The binder, a nanobody, covered a surface of a bacterial YdhG-like domain-containing protein where loops and strands present aromatic side chains and helices carry charged ones.

Target sequence: MAETSRIDAYLNRLPEDQRTALNRVRKQVRSLLPNAEETISYGMPAFKVGDRAVVWFAGWKAHCSIYPLTDRFLRSHSEALKGFQRTKGSLHFTPAVPIPDDLLAALVRERLGDLEREGPGE

Starting nanobody: QLQLVESGGGLVQAGGSLRLSCTASGSREIMGWFRQGPGKEREFVASIVVGSGGTYYVDSVKGRFTISRDNAKNTLYLQMNSLKSEDTAVYYCAALVFFDDDVTAHWGKGTRVTVSS

The predicted pose of the binder on its target:
Amino acid sequence: MAETSRIDAYLNRLPEDQRTALNRVRKQVRSLLPNAEETISYGMPAFKVGDRAVVWFAGWKAHCSIYPLTDRFLRSHSEALKGFQRTKGSLHFTPAVPIPDDLLAALVRERLGDLEREGPGE
Amino acid sequence: QLQLVESGGGLVQAGGSLRLSCTASGSREIMGWFRQGPGKEREFVASIVVGSGGTYYVDSVKGRFTISRDNAKNTLYLQMNSLKSEDTAVYYCAALVFFDDDVTAHWGKGTRVTVSS
């Protein structure tokens, strides 16, 4: 019912630089997942296909994050990720050092591929 | 093998307090509490994101509930104050588990909270 407005409400509480950076991520993910539901999951903006979340993203005091960062993705994109801090399952970025468009697209597409390999019989 | 075990539910009068605990068998990045009232869908209550230090709450519990975590004991807590009858529900501990190629939600079996008027 207002899942888009729920993400807007979340982003409007962030500092302007983080709000702008995360809105750019949101627009890119929306273009990659035009049929996904934009919602809040675990208190964070998320894009869902069916009942499965493809990605979450959030703004924190000192950085922004996107989830999930899988171990497979980390291994296959290690050079592109060198400039970014990470924790288990998350990629950190800032308004000053945003995620490149091609890297974000790869993250979303590989996540979709992971979900498709789990199959409809799951 | 993530195992989530809740405890601390019970019967309490409106205005009272309860503290729920959830013991996890390992460290998890994102954990939360959800609840399912009679005849309702499971709904989000609160979450904590360990690596980034943030917490989130559904609006109806802000100022009354506090989520916290003891990282050394892998224990998640929900302190529930000023309880209302609409807080009556089975409360579930949940975690998002990040495997190499997958993200799955894991749930405890739940602990019942009943708030009498």

All structures and binding effects described here came from computational prediction, and none was measured at the bench. Residues are numbered sequentially along each chain, without an antibody numbering scheme. Each round mutated the binder, starting from the best design so far.

Round 1 combined Ala95Met and Ala105Tyr, replacing two alanines that only grazed the target's loop residue Tyr42. With both mutations, the complex was predicted to form far less readily. No reliable binding arrangement emerged. The added bulk may not have fitted, but neither mutation could be blamed alone.

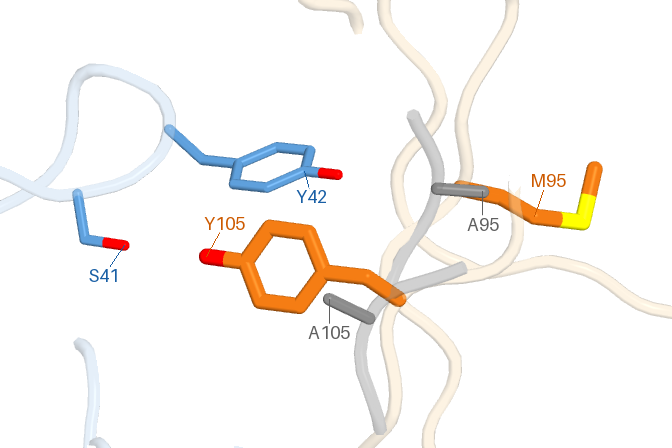
Ala95Met and Ala105Tyr with target Ser41 and Tyr42, showing old side chains in gray, new ones in orange and target residues in blue. Here and below, any dashes link polar atoms that lie close in one sampled model; the description keeps to bonds found in a majority of the models.

Round 2 made Ala105Glu alone, again at the fringe of target Tyr42. Here the mutation greatly raised predicted binding. The glutamate lay against Tyr42 and hydrogen-bonded to it, and the backbone of binder Phe98 gained a hydrogen bond to target Lys88. A carboxylate is a good partner for a tyrosine hydroxyl, which probably explained the gain. Glu105 was carried forward.

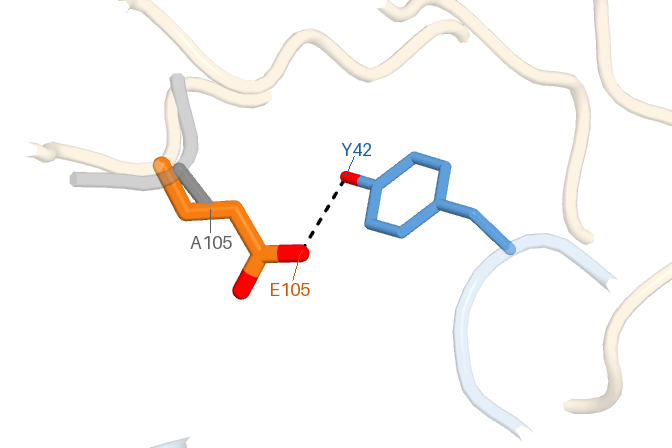
Ala105Glu with target Tyr42.

Round 3 made Leu96Phe, where the leucine rested against target Tyr42 and Trp56. The variant showed sharply reduced binding in the prediction. It could not be placed on the target with confidence, perhaps because a rigid ring was too large for the space beside those two aromatics.

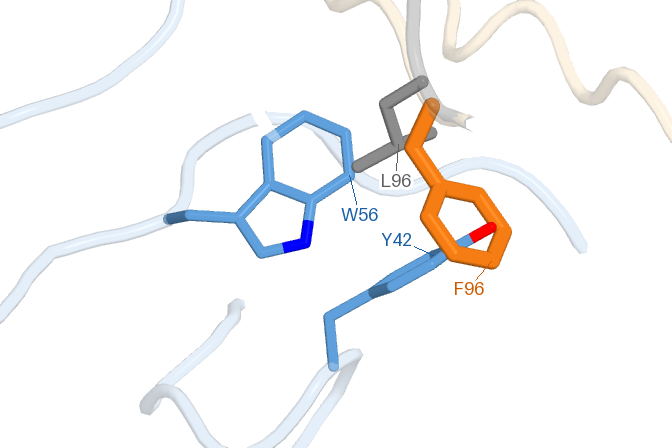
Leu96Phe, laid onto the earlier design's pose, with target Tyr42 and Trp56.

Round 4 made Val49Leu, lengthening a side chain that touched target Met44 and Trp60. The computed result was a large regression from the best design so far. Leucine kept only Trp60, and binder Ser52 lost its contacts with target Trp60 and His63. The longer side chain may have fitted this patch less snugly.

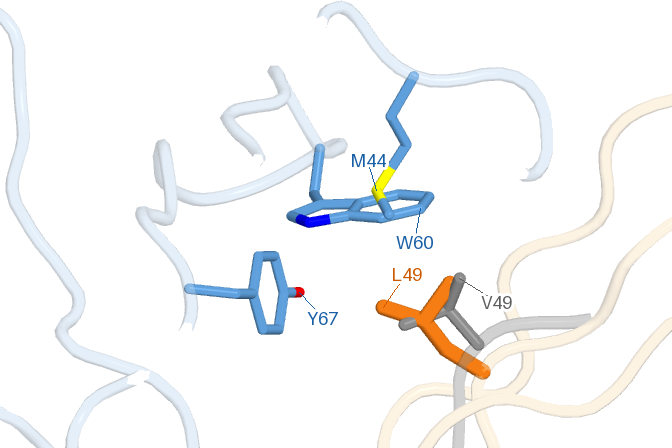
Val49Leu with target Met44, Trp60 and Tyr67.

Round 5 made Ala94Asp, at an alanine lying against target Tyr42. With this mutation, the complex was expected to form much less readily. Aspartate added a hydrogen bond to Tyr42, but binder Phe44 parted from target Gly43 and binder Ser52 lost its hydrogen bonds. Burying a charge probably cost more than the new bond repaid.

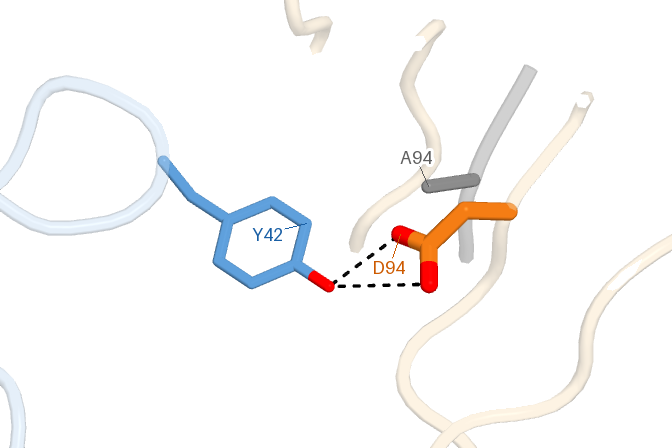
Ala94Asp with target Tyr42.

Round 6 paired Ile30Tyr with Tyr56Phe. The isoleucine touched target Tyr42 and Tyr67, while the old tyrosine hydrogen-bonded to target Tyr10 and lay against it, Gly43, Met44 and Trp60. Here the pair greatly lowered modelled binding. No dependable complex was obtained, so crowding at position 30 remained only a possibility.

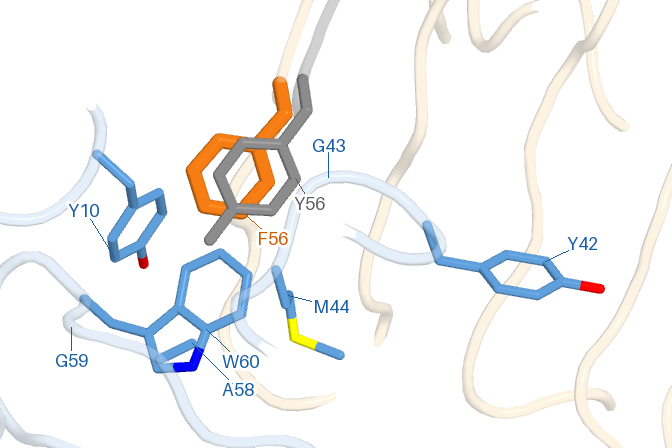
Tyr56Phe with target Tyr10, Gly43, Met44 and Trp60.

Round 7 made Glu29Lys, reversing the charge of a residue resting on target Lys88. The variant showed much weaker predicted binding. The new lysine hydrogen-bonded to target Thr87 and the Lys88 backbone, but binder Ile30 lost target Tyr67 and binder Ser52 lost target Trp60. Setting two positive charges side by side may have displaced the binder loop.

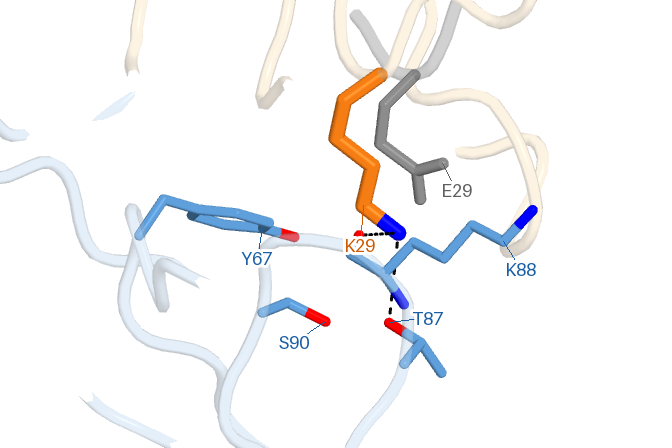
Glu29Lys with target Tyr67, Thr87, Lys88 and Ser90.

Round 8 made Phe98Glu. The phenylalanine sat on target Tyr67, Pro68 and Gly89, with its backbone hydrogen-bonded to Lys88. The prediction fell far below the best design so far. Glutamate held no lasting contact, and although other contacts formed, binder Asp100 lost its backbone bond to target Asp71. This patch apparently needed a large, nonpolar surface against it.

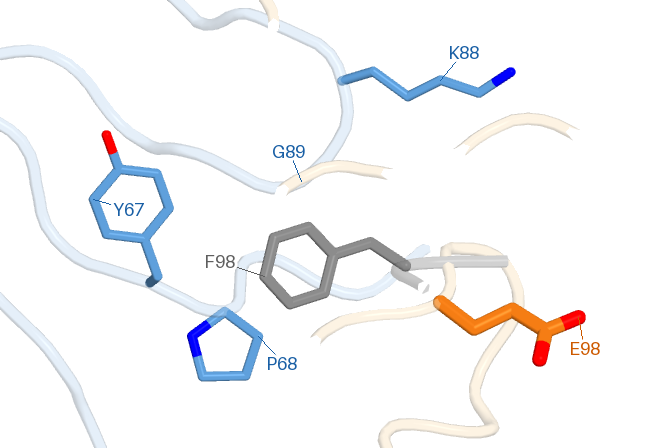
Phe98Glu with target Tyr67, Pro68, Lys88 and Gly89.

Round 9 combined Glu29Leu and Gly54Tyr. The glutamate touched target Lys88, and the glycine just brushed target Trp60. With both mutations, the complex was predicted to form far less readily. Leucine moved onto target Tyr67 and Gly89 and tyrosine onto Trp60, while binder Ile30 and Ser52 lost Tyr67 and Trp60, respectively. The new side chains seemed to displace their neighbours, though their effects could not be separated.

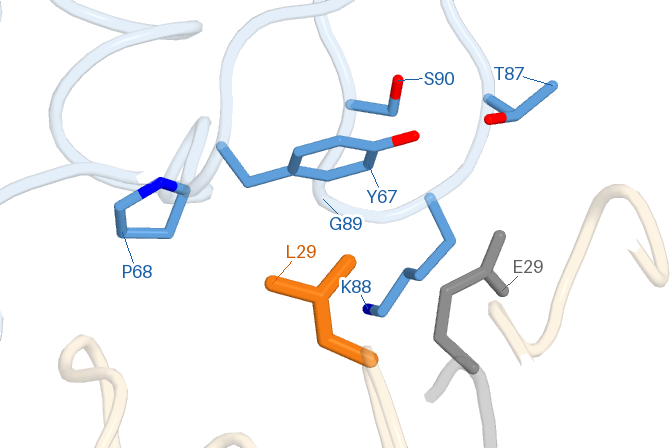
Glu29Leu with target Tyr67, Lys88 and Gly89.

Round 10 paired Val49Pro, at the contact with target Met44 and Trp60, with Phe98Tyr, on target Tyr67, Pro68 and Gly89. Here the mutations lowered computed binding. Proline kept both partners, while tyrosine hydrogen-bonded to the Gly89 backbone but gave up Tyr67 and the bond to target Lys88. Either a shifted ring or proline's constraint on the backbone could have been responsible.

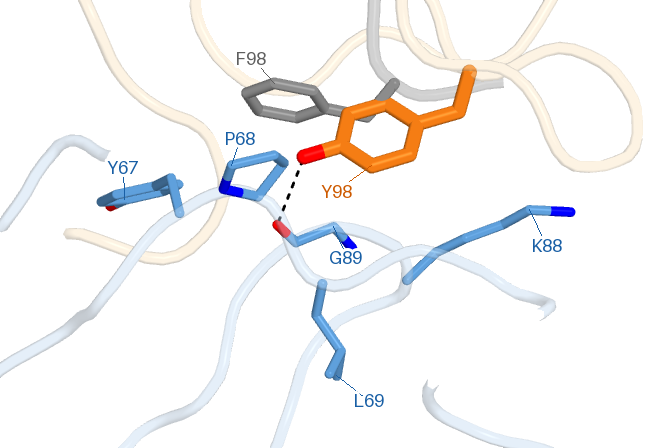
Phe98Tyr with target Tyr67, Pro68, Lys88 and Gly89.

Round 11 made Tyr56Asn, shrinking the residue that hydrogen-bonded to target Tyr10 and also covered Gly43, Met44 and Trp60. The variant showed improved predicted binding. Asparagine touched only Gly43 and Trp60, and binder Ser52 lost its contacts, but binder Val49 reached target Tyr67 and binder Asp100 formed a salt bridge with target Arg75. The smaller residue may have let the nanobody settle better elsewhere. Asn56 was kept alongside Glu105.

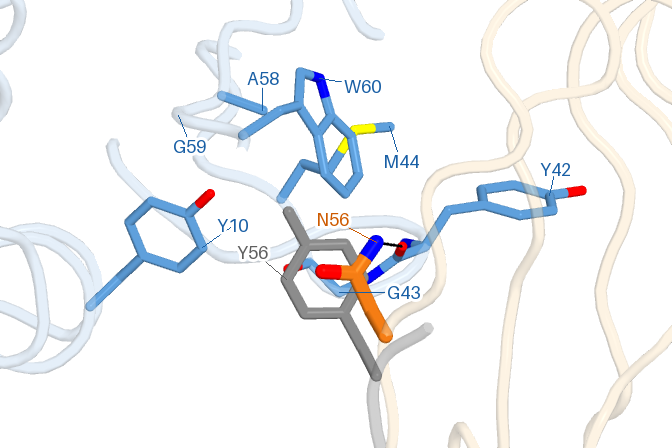
Tyr56Asn with target Tyr10, Gly43, Met44 and Trp60.

Round 12 combined Ile30Leu and Thr55Pro. The isoleucine met target Tyr42, Met44 and Tyr67, while the threonine scarcely reached target Trp60. The modelled outcome was a large step down from the best design so far. Leucine retained only Tyr42, proline had no stable contact, and binder Asp59 and Asp100 lost their salt bridges to target Arg13 and Arg75. Altered branching, a strained backbone or both may have been the cause.

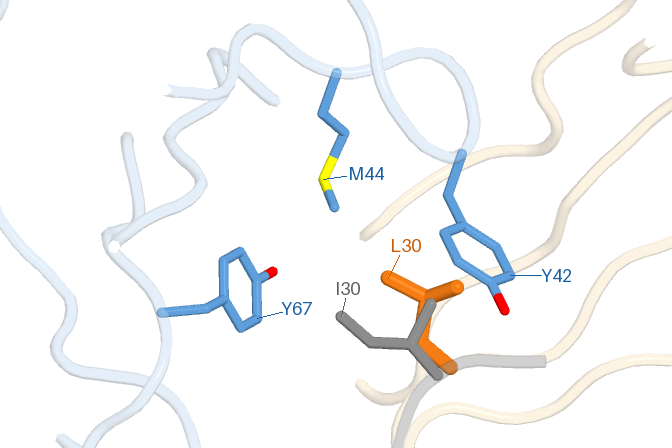
Ile30Leu with target Tyr42, Met44 and Tyr67.

Round 13 made Ser47Tyr, at a serine that touched target Tyr42 and hydrogen-bonded to its backbone. With this mutation, the complex was expected to form far less readily. The prediction gave no trustworthy placement. Tyrosine was probably too large to sit so close to the target loop and preserve that bond.

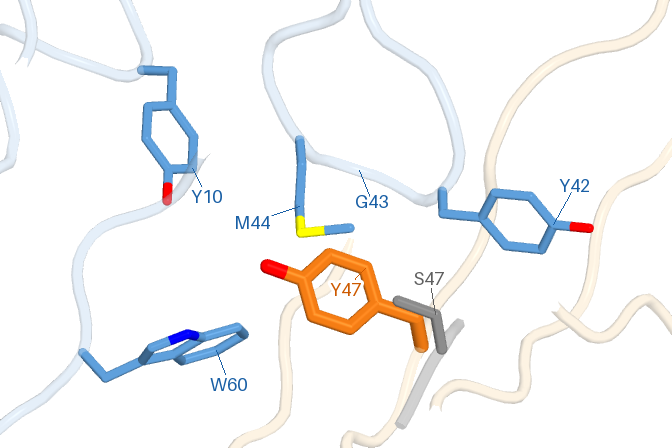
Ser47Tyr with target Tyr42, Gly43 and Met44.

Round 14 made Gly54Ile and Thr55Ile, both at the margin of target Trp60. Here the pair sharply lowered predicted binding. Ile54 reached Trp60 and Ile55 found no steady partner, while binder Ile30, Val49 and Asn56 lost target Met44, Trp60 and Gly43, respectively. As in round 9, replacing glycine may have distorted the binder loop, although neither round isolated that change.

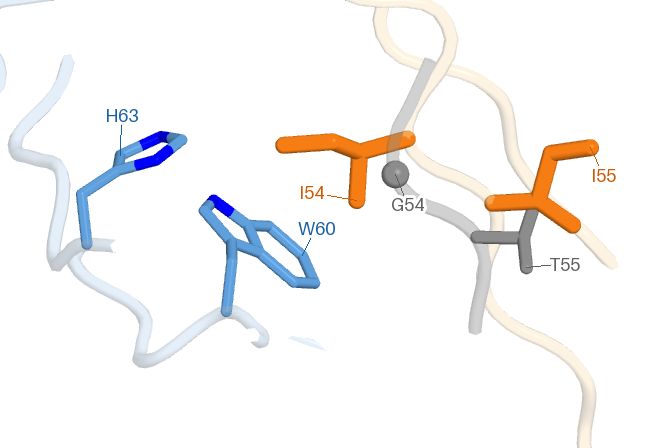
Gly54Ile and Thr55Ile with target Trp60 and His63.

Round 15 made Thr55Trp, at the threonine that skimmed target Trp60. The variant showed essentially unchanged binding in the prediction and was not kept. Tryptophan made equally little contact, suggesting that it pointed away from the interface. Binder Ser52 regained its hydrogen bonds to target Trp60 and His63 with no evident benefit.

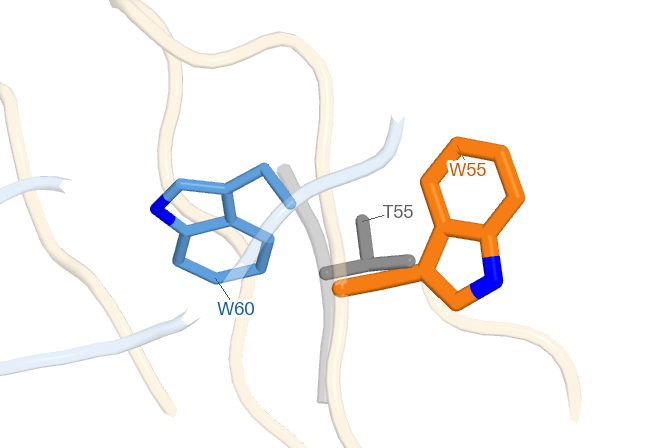
Thr55Trp with target Trp60.

Round 16 paired Arg28Thr with Asp102Arg. The old arginine had no persistent target contact, while the aspartate lay against the like-charged Glu118 on a target helix. The computed result was an improvement on the best design so far. Arg102 formed a salt bridge with Glu118, binder Asp101 came to rest on target Asp114, and Thr28 still had no steady partner. Turning repulsion into attraction was the likeliest explanation, but the mutations were not tested separately. Both were kept.

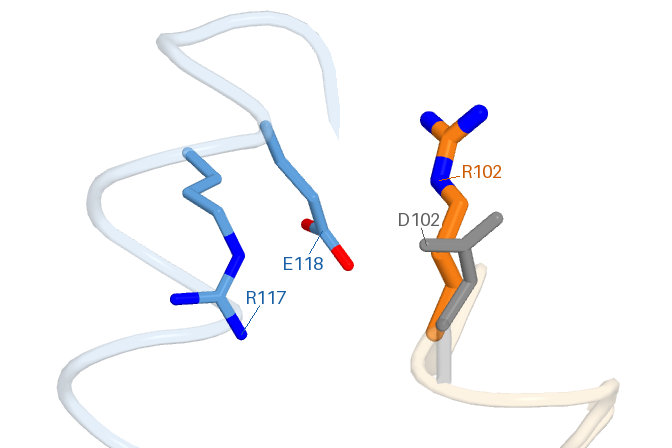
Asp102Arg with target Arg117 and Glu118.

The best design overall carried Arg28Thr, Tyr56Asn, Asp102Arg and Ala105Glu. It was predicted to bind far better than the starting nanobody, with a confidently modelled interface.

Final sequence: QLQLVESGGGLVQAGGSLRLSCTASGSTEIMGWFRQGPGKEREFVASIVVGSGGTNYVDSVKGRFTISRDNAKNTLYLQMNSLKSEDTAVYYCAALVFFDDRVTEHWGKGTRVTVSS

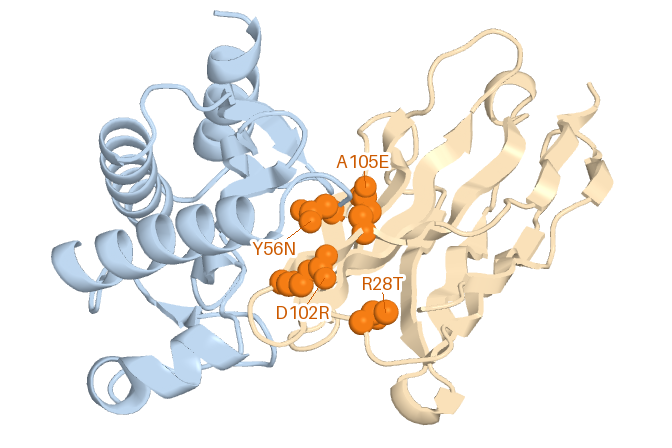
The whole final complex, with the target in pale blue, the binder in pale orange and side chains that differ from the start as orange spheres.

Taken together, the predictions favored a binder that closely surrounded target Tyr42. It did so with hydrophobic Ile30, Phe34, Phe44 and Leu96, small Ser47 and Ala94, and a hydrogen-bond acceptor, Glu105. They also favored phenylalanine at binder position 98 over target Tyr67, Pro68 and Gly89, and compact binder residues, Val49 and Asn56, beside target Trp60. Along the target helices, the preferred design paired opposite charges, including binder Asp100 with target Arg75 and binder Arg102 with target Glu118.

The predictions argued against extra bulk at binder positions 47, 49 and 96, negative charge at 94 or 98, lysine at 29 and, less certainly, replacing Gly54. An added hydrogen bond was not enough by itself, since the side chain making it apparently also had to suit its surroundings in size and charge.